Biochemist: The target is the thiol reductase thioredoxin from Corynebacterium: MSTIDVTKENFDELIQKDGIVFVDAWAEWCGPCKAFAPTFAKASEEHPDVTFAKLDTEAEEELAGKLGVTGIPNIIVFRDGIPLYQQAGNMPPADFESLIGQVKALDMEEVRKQYEKMLAEQGKQGE

The starting nanobody, numbered sequentially along its chain, is: QVQLQESGGGLVQAGGSLRLSCTTSGRPVIIASMSWFRQAPGEEREFVGAIIWFYGRTYYADSVKGRFTISRDNAKNTFYLQMNSLKTEDTAVYYCAAANIPGSVRDPDDYDYWGQGTQVTVSS

In silico complex, binder last:
């Protein structure tokens, strides 16, 4: 098994490392989460260069809230500590593989430049 | 290939309300932000408002603050603009746009995908 459990204790370490992290926020009562779990697990075996992490939203309510999880399954993606993607909802295996490929293909020098530009704009909105 | 589709435009009396929707379809893509722009005849495209997708933080042009509200429904891949207290100056074609990577929310050159636009006409 190549997935790991994310907790409030390891979250910062997981996302701060250089590399790609996919988070699957789930709950035991969530049928669509269970339907997605095989897709997530298979990707973790096929992409050993990517971190695939499971966030149990009932065990980690505070962390799920901090991450803005408003529906499950919730797929959240970081690369090099930069948040790149967050959506609720299941997706087909081909779409999930496409998303992984898109994250791998990013020019992170350009992404960092644009992320810094966005953060500067947030500061201006604060007045 | 990602496609954006606006809906909800139309004719409304000044002081009235409209809710615009923008849906994404096609292959899932990274979306860091989404925005509304508008363009009146003979004018350049004007920023209306945006949302930073991951954080949910919203931004608005000064001309629409307090009257317009942006929201999203991730489960339906839908991005909304609620327009209240409409003025004749709000008459324009409204476009939704999406950016693959984080960037300036106000700069139209930072957006990778655009809808075809929906007409909003505010009569007095």
């Amino acid at each position: 098994m190549s997935t790991i459990d994310v907790t409030k204790e390891n979250f910062d370490e997981l996302i701060q490392k250089d590399g790609i992290v996919f988070v699957d926020a789930w709950a035991e009562w969530c049928g669509p989460c269970k339907a997605f779990a095989p897709t997530f697990a298979k990707a973790s075996e096929e992409h050993p260069d990517v971190t695939f992490a499971k966030l149990d939203t009932e065990a980690e309510e505070e962390l799920a809230g901090k991450l803005g999880v408003t529906g499950i399954p919730n797929i959240i993606v970081f690369r090099d500590g930069i948040p790149l993607y967050q959506q609720a909802g299941n997706m087909p295996p081909a779409d999930f593989e496409s998303l992984i490929g898109q994250v791998k293909a990013l020019d992170m020098e350009e992404v960092r430049k644009q992320y810094e530009k966005m953060l500067a704009e947030q500061g201006k909105q604060g007045e | 290939q990602v496609q954006l589709q606006e809906s909800g435009g139309g004719l409304v009396q000044a002081g009235g309300s409209l809710r615009l929707s923008c849906t994404t379809s096609g292959r899932p893509v990274i979306i860091a932000s989404m925005s509304w722009f508008r363009q009146a005849p003979g004018e350049e495209r004007e920023f209306v408002g945006a949302i930073i997708w991951f954080y949910g933080r919203t931004y608005y042009a000064d001309s629409v603050k307090g009257r317009f509200t942006i929201s999203r429904d991730n489960a339906k891949n839908t991005f909304y603009l609620q327009m209240n207290s409409l003025k004749t100056e709000d008459t324009a074609v409204y476009y939704c746009a999406a950016a693959n990577i984080p960037g300036s929310v106000r700069d139209p050159d930072d957006y990778d995908y655009w809808g075809q636009g929906t007409q909003v006409t505010v009569s007095s």

Structural biologist: All the structures and outcomes here are computed predictions, with no binding measurements behind them.

Biochemist: What does I31L+V105S do to the nanobody?

Structural biologist: Binder I31 grazes target L84, and the V105 backbone hydrogen-bonds to target E121. Predicted binding is about the same, so the starting design remains our reference. L31 still grazes L84, while S105 loses the bond. New packing elsewhere, including binder W53 against target Y85 and Q86, may offset the losses.

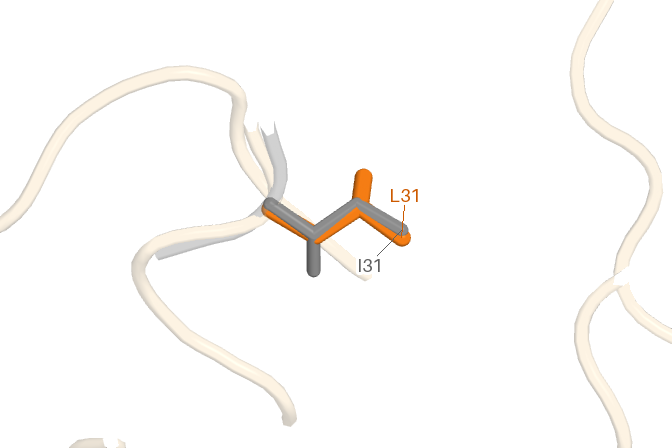
I31L is shown with the old side chain gray and the new one orange; target residues, blue in close-ups, are too distant to appear here. These views use one predicted model apiece and draw its polar contacts as dashes; the text counts only contacts that most of the models share.

Biochemist: How about Y55L, in CDR2?

Structural biologist: The tyrosine rests on target P83 and hydrogen-bonds to target Y115. Replacing it leaves predicted binding essentially unchanged. Leucine only brushes target M118, L119 and Q122, which suggests the tyrosine's contacts are dispensable. The reference stays as it is.

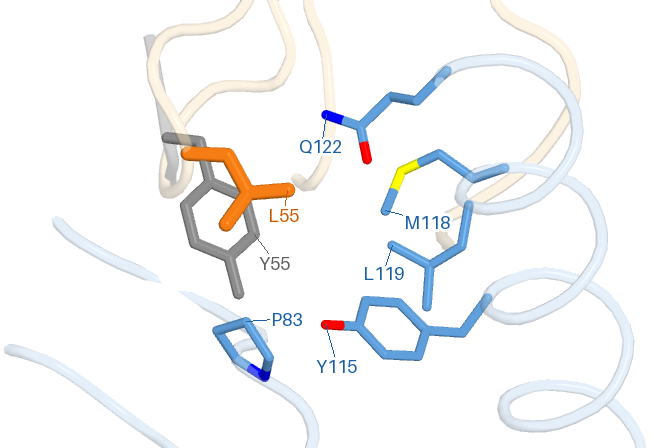
Y55L is shown with target P83, Y115, M118, L119 and Q122.

Biochemist: And I30F, in CDR1?

Structural biologist: I30 sits against a largely hydrophobic patch of target L84, Q102, V103 and L106. Predicted binding is weaker with phenylalanine. The variant has no reliable placement from which to read contacts, but the ring may be too bulky for this patch.

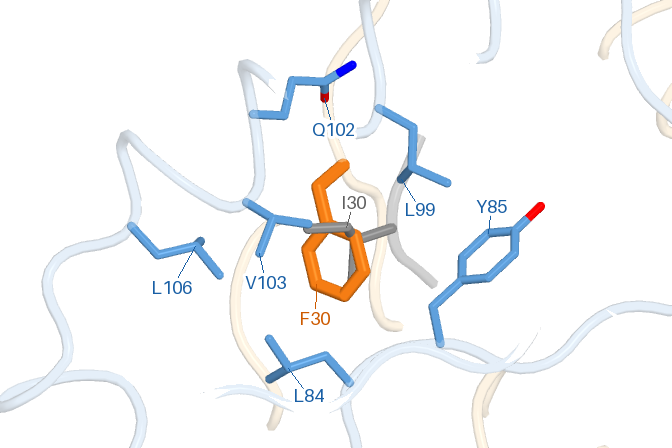
I30F appears among target L84, Y85, L99, Q102, V103 and L106.

Biochemist: What happens with P28H+I101N?

Structural biologist: P28 in CDR1 lies against target D95, and its backbone hydrogen-bonds to target Q102. I101 in CDR3 contacts target V111 and Q114. The pair weakens predicted binding and leaves the complex uncertain. Losing either proline's rigidity or isoleucine's nonpolar surface could be responsible.

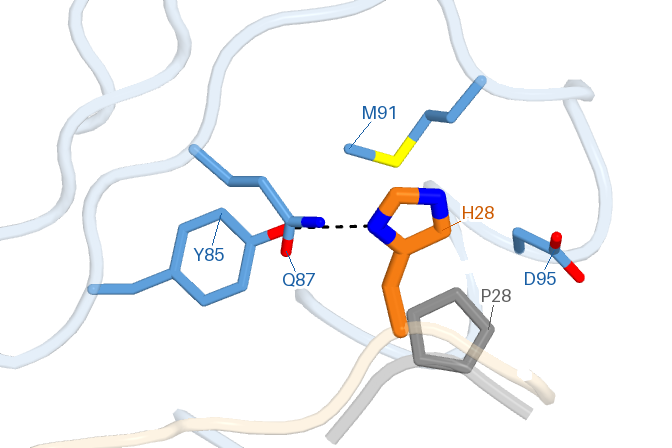
P28H is drawn with target Y85, Q87, M91 and D95.

Biochemist: What about I30V+D107G?

Structural biologist: I30 occupies the hydrophobic patch, while binder D107 in CDR3 just reaches target K117. This variant is predicted to bind more weakly, with no dependable geometry. Valine may underfill the patch, or glycine may loosen the loop while removing a charge near the lysine.

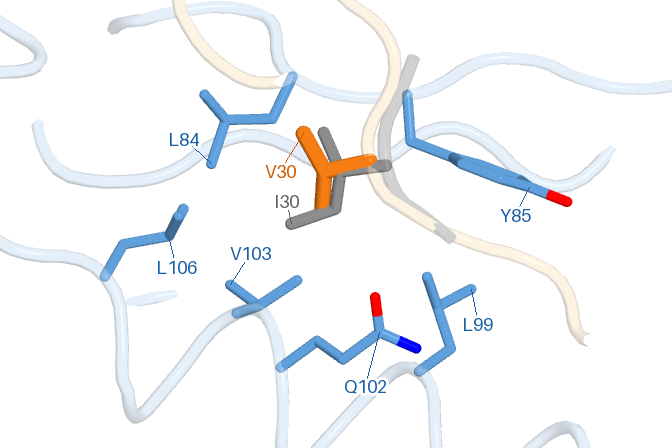
I30V is shown beside target L84, Y85, L99, Q102, V103 and L106.

Biochemist: How does P28L+V29P fare?

Structural biologist: Both CDR1 residues meet target Q102, P28 through its backbone and V29 by packing, and P28 also touches target D95. Predicted binding comes out weaker. The new contacts are unclear, though shifting a proline by one position could bend the loop away from Q102.

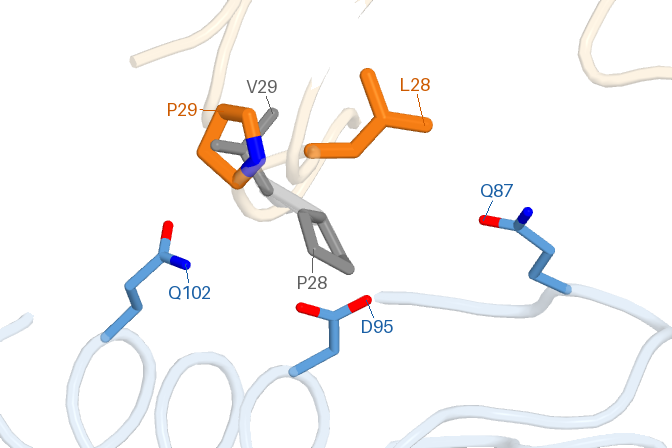
P28L+V29P appears with target Q87, D95 and Q102.

Biochemist: And P28N+V105T?

Structural biologist: P28 and V105 make backbone hydrogen bonds to target Q102 and E121, respectively. The result is weaker predicted binding, without a trustworthy pose. Backbone bonds can survive a side-chain swap in principle, so altered loop shape is one possible cause.

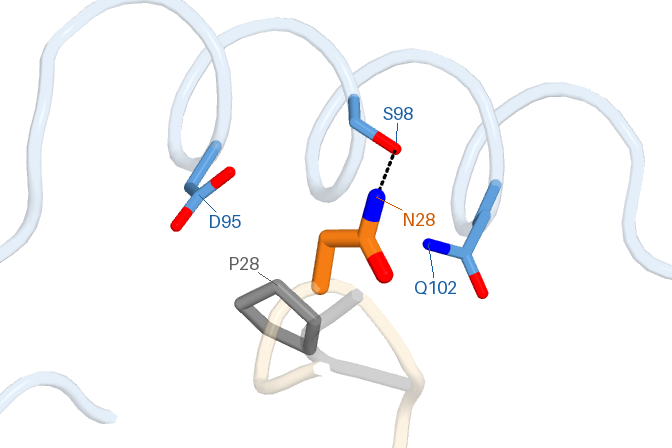
P28N is drawn beside target D95, S98 and Q102.

Biochemist: What does I101F+S104Y do in CDR3?

Structural biologist: I101 leans on target V111 and Q114, while S104 touches target K117 and hydrogen-bonds to target E121. Predicted binding is weaker than the reference's. No clear arrangement emerges, but two aromatic rings could crowd the loop against this helical surface.

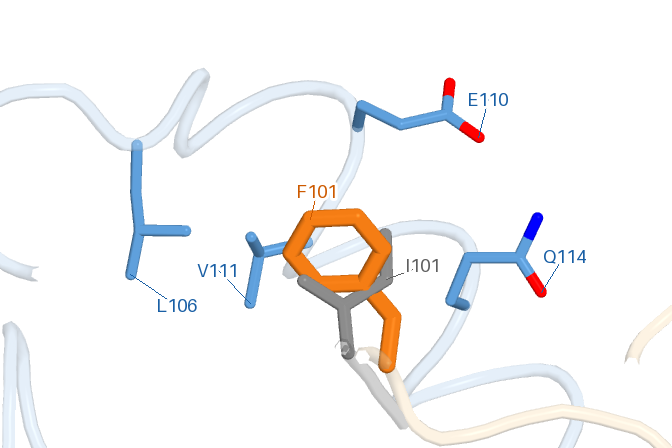
I101F is shown with target L106, E110, V111 and Q114.

Biochemist: How about V29P+I101Y?

Structural biologist: V29 contacts target Q102, and I101 contacts target V111 and Q114. Together the substitutions give weaker predicted binding and an unresolved interface. Proline may distort CDR1, or tyrosine may fit poorly in CDR3; their effects cannot be separated.

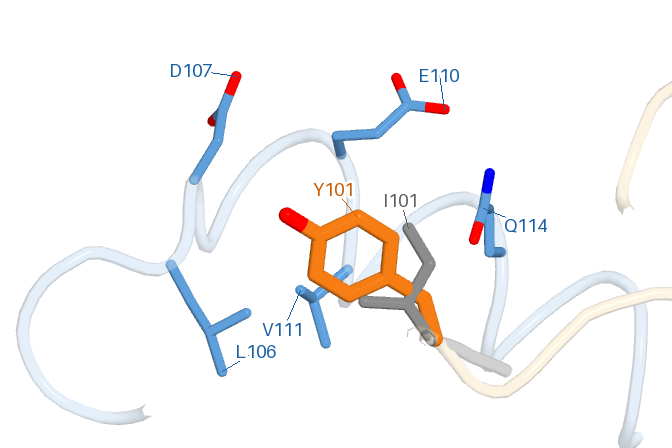
I101Y appears beside target L106, D107, E110, V111 and Q114.

Biochemist: What comes of P28I+P102G?

Structural biologist: P28 meets target D95 and Q102, and P102 in CDR3 nestles against target Y115 and M118. Predicted binding weakens, and the nanobody cannot be placed with confidence. Glycine removes both a packing surface and a backbone restraint, a plausible cost, although it is not tested alone.

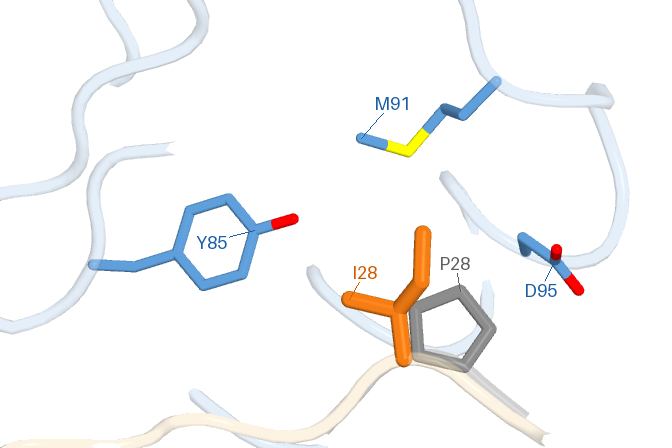
P28I is drawn with target Y85, M91 and D95.

Biochemist: And D110E?

Structural biologist: Binder D110 in CDR3 forms a salt bridge with target K117. Predicted binding hardly moves, so the starting design is still the reference. The longer glutamate loses the bridge and only skims target Q114, suggesting that this charge pair contributes little.

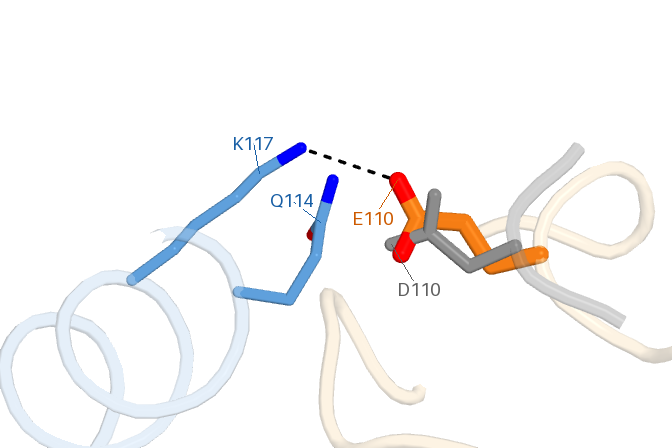
D110E is shown with target Q114 and K117.

Biochemist: What happens with I30L+Y55L?

Structural biologist: I30 touches target L84, Q102, V103 and L106, while Y55 engages target P83 and Y115. Predicted binding is stronger, and this variant becomes the reference. L30 trades target L84 for Y85 and L99, keeps the other contacts, and adds a backbone hydrogen bond to Q102. L55 makes only glancing contact, and binder framework residue N74 gains a hydrogen bond to target T70. Since Y55L alone is neutral, I30L probably drives the gain, at least alongside L55. Leucine branches farther from the backbone than isoleucine, which may suit the patch better without adding bulk.

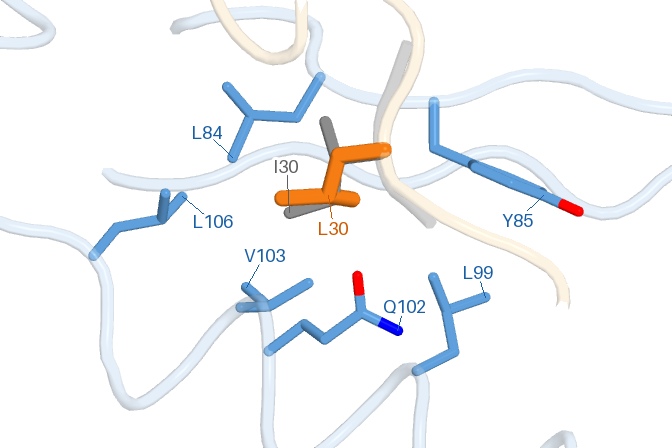
I30L appears among target L84, Y85, L99, Q102, V103 and L106.

Biochemist: What does P28I+Y59N do?

Structural biologist: In this reference, P28 still meets target D95 and Q102, and Y59 in CDR2 rests on target Q122. The pair strengthens predicted binding, so both substitutions join the reference. I28 has no consistent contact, and N59 only grazes target Q125. Elsewhere, binder L55 gains packing with target L67 and a backbone hydrogen bond to target Q86, and binder I101 reaches target E110. Some contacts disappear, including the bond from binder W53 to the Q86 backbone. The substituted residues' own contacts do not explain the gain, which may come from the interface settling differently.

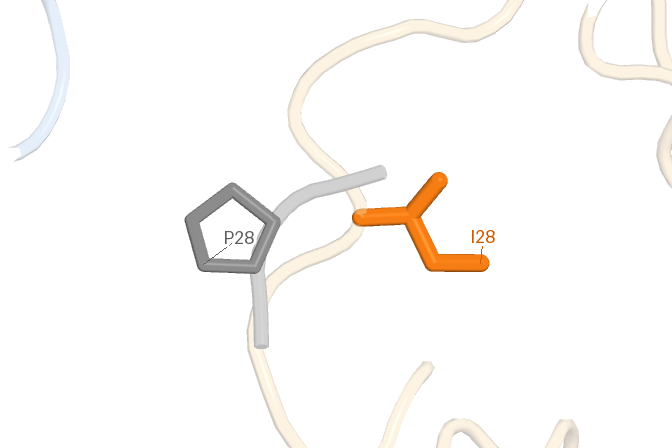
P28I is shown with the old binder laid onto the new pose and no target residue near enough to draw.

Biochemist: How about L30M+I101W?

Structural biologist: L30 now lies against target Y85, L99, Q102 and L106, and I101 against target E110, V111 and Q114. Predicted binding is far weaker, with no credible pose. Tryptophan may be too large, in keeping with the other variants carrying a ring there, though flexible methionine could also fit less snugly than leucine.

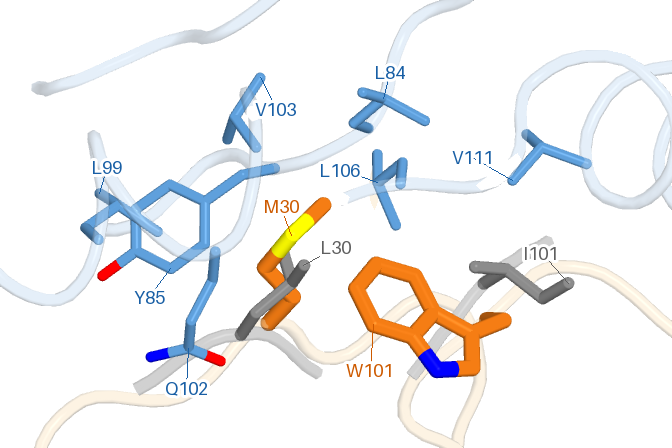
L30M+I101W is drawn with target L84, Y85, L99, Q102, V103, L106 and V111.

Biochemist: And N59Y by itself?

Structural biologist: N59 makes only light contact with target Q125. Restoring tyrosine makes predicted binding much weaker. Y59 brushes target Q122 and Q125, while binder F54 loses its packing against target I76, F78 and Q86 and meets target M118. This isolates a preference for asparagine in this background, perhaps because the smaller residue lets CDR2 seat F54 on the target's strands.

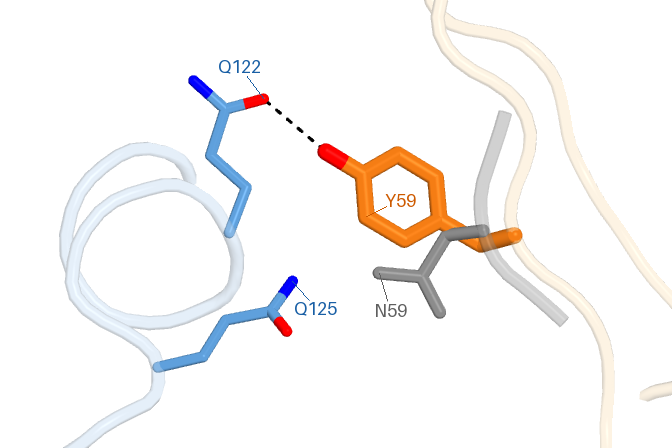
N59Y is shown beside target Q122 and Q125.

Biochemist: What about N59Y+G103L?

Structural biologist: N59 skims target Q125, and G103 in CDR3 skims target Q114 and M118. Here predicted binding is far weaker than the reference's, and the contacts cannot be read reliably. N59Y could account for that alone, so we learn only that G103L does not rescue it.

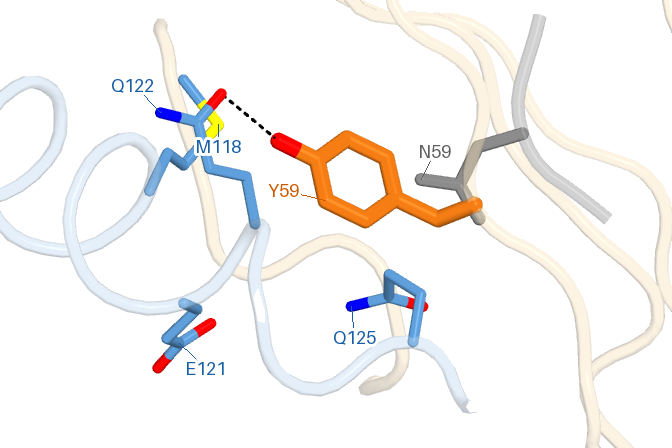
N59Y appears with target M118, E121, Q122 and Q125.

Biochemist: What does W53M do?

Structural biologist: W53 in CDR2 is by now only loosely in touch with target Q86 and Q87. Methionine gives stronger predicted binding and is carried into the reference. M53 itself just grazes Q86, but binder N59 gains a hydrogen bond to target Q125, while binder N74 and P102 gain packing against target Q87 and M118, respectively. Removing a bulky, underused ring may let these other residues settle closer.

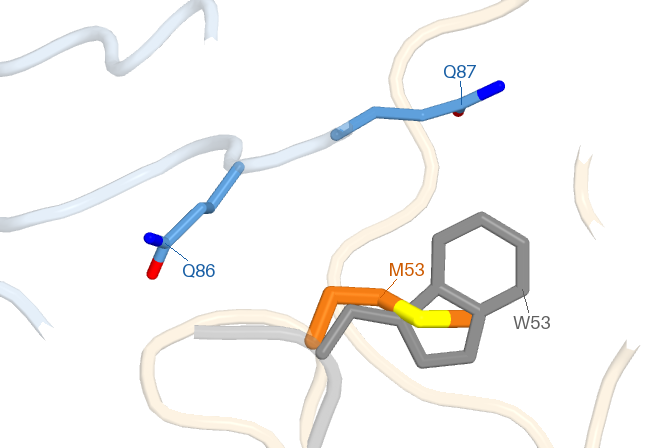
W53M is drawn with target Q86 and Q87.

Biochemist: How does L30Y+R57N fare?

Structural biologist: L30 covers target L84, Y85, L99, Q102, V103 and L106, and R57 in CDR2 forms a salt bridge with target E127. Predicted binding becomes much weaker, with no well-defined complex. A large ring with a polar tip may not suit the patch, and asparagine cannot keep the charge pair, so either could contribute.

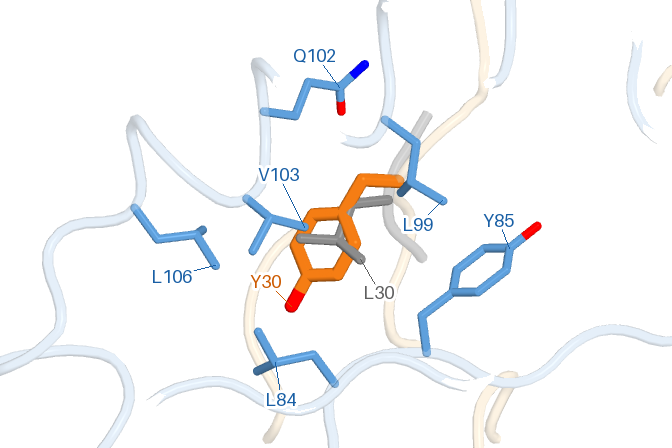
L30Y appears among target L84, Y85, L99, Q102, V103 and L106.

Biochemist: Which design is best overall?

Structural biologist: The one carrying P28I+I30L+W53M+Y55L+Y59N. Its predicted binding is far stronger than the starting design's, although confidence in the modelled interface is moderate. Its sequence is: QVQLQESGGGLVQAGGSLRLSCTTSGRIVLIASMSWFRQAPGEEREFVGAIIMFLGRTNYADSVKGRFTISRDNAKNTFYLQMNSLKTEDTAVYYCAAANIPGSVRDPDDYDYWGQGTQVTVSS

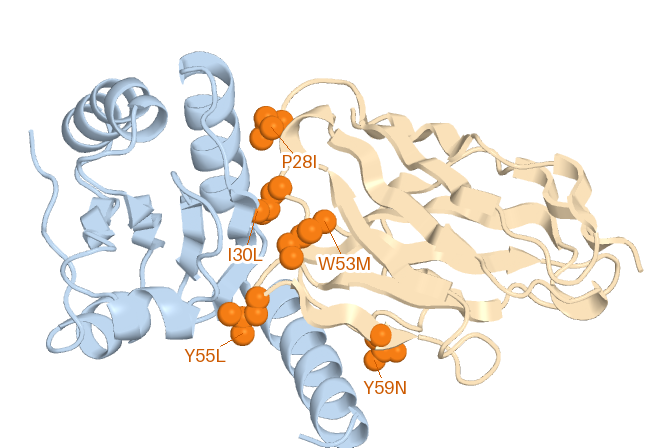
The whole final complex shows the target in pale blue and the binder in pale orange, with side chains that differ from the start as orange spheres.

Biochemist: So what does this target want from a binder?

Structural biologist: The predictions favor closely fitted nonpolar side chains on all three loops. In CDR1, that means leucine at 30 for the patch around target Y85, L99, V103 and L106, with backbone hydrogen bonds from binder 28 and 30 to target Q102. In CDR2, F54 covers target I76, F78 and P83, and L55 meets target L67. Nearby, methionine at binder 53 and asparagine at 59 are preferred to the original aromatics.

In CDR3, I101 and P102 lie along the helical stretch bearing target V111, Y115 and M118. Polar contacts complete the interface: binder 104 to 106 hydrogen-bond to target E121, binder D107 and D110 pair with target K117, and binder R57 pairs with target E127. The D110 bridge looks dispensable, at least in the starting design.

The predictions argue against aromatic rings at binder 30 and against restoring tyrosine at 59. More tentatively, because the evidence comes from paired substitutions, they also disfavor proline at 29, aromatics or asparagine at 101, and glycine at 102.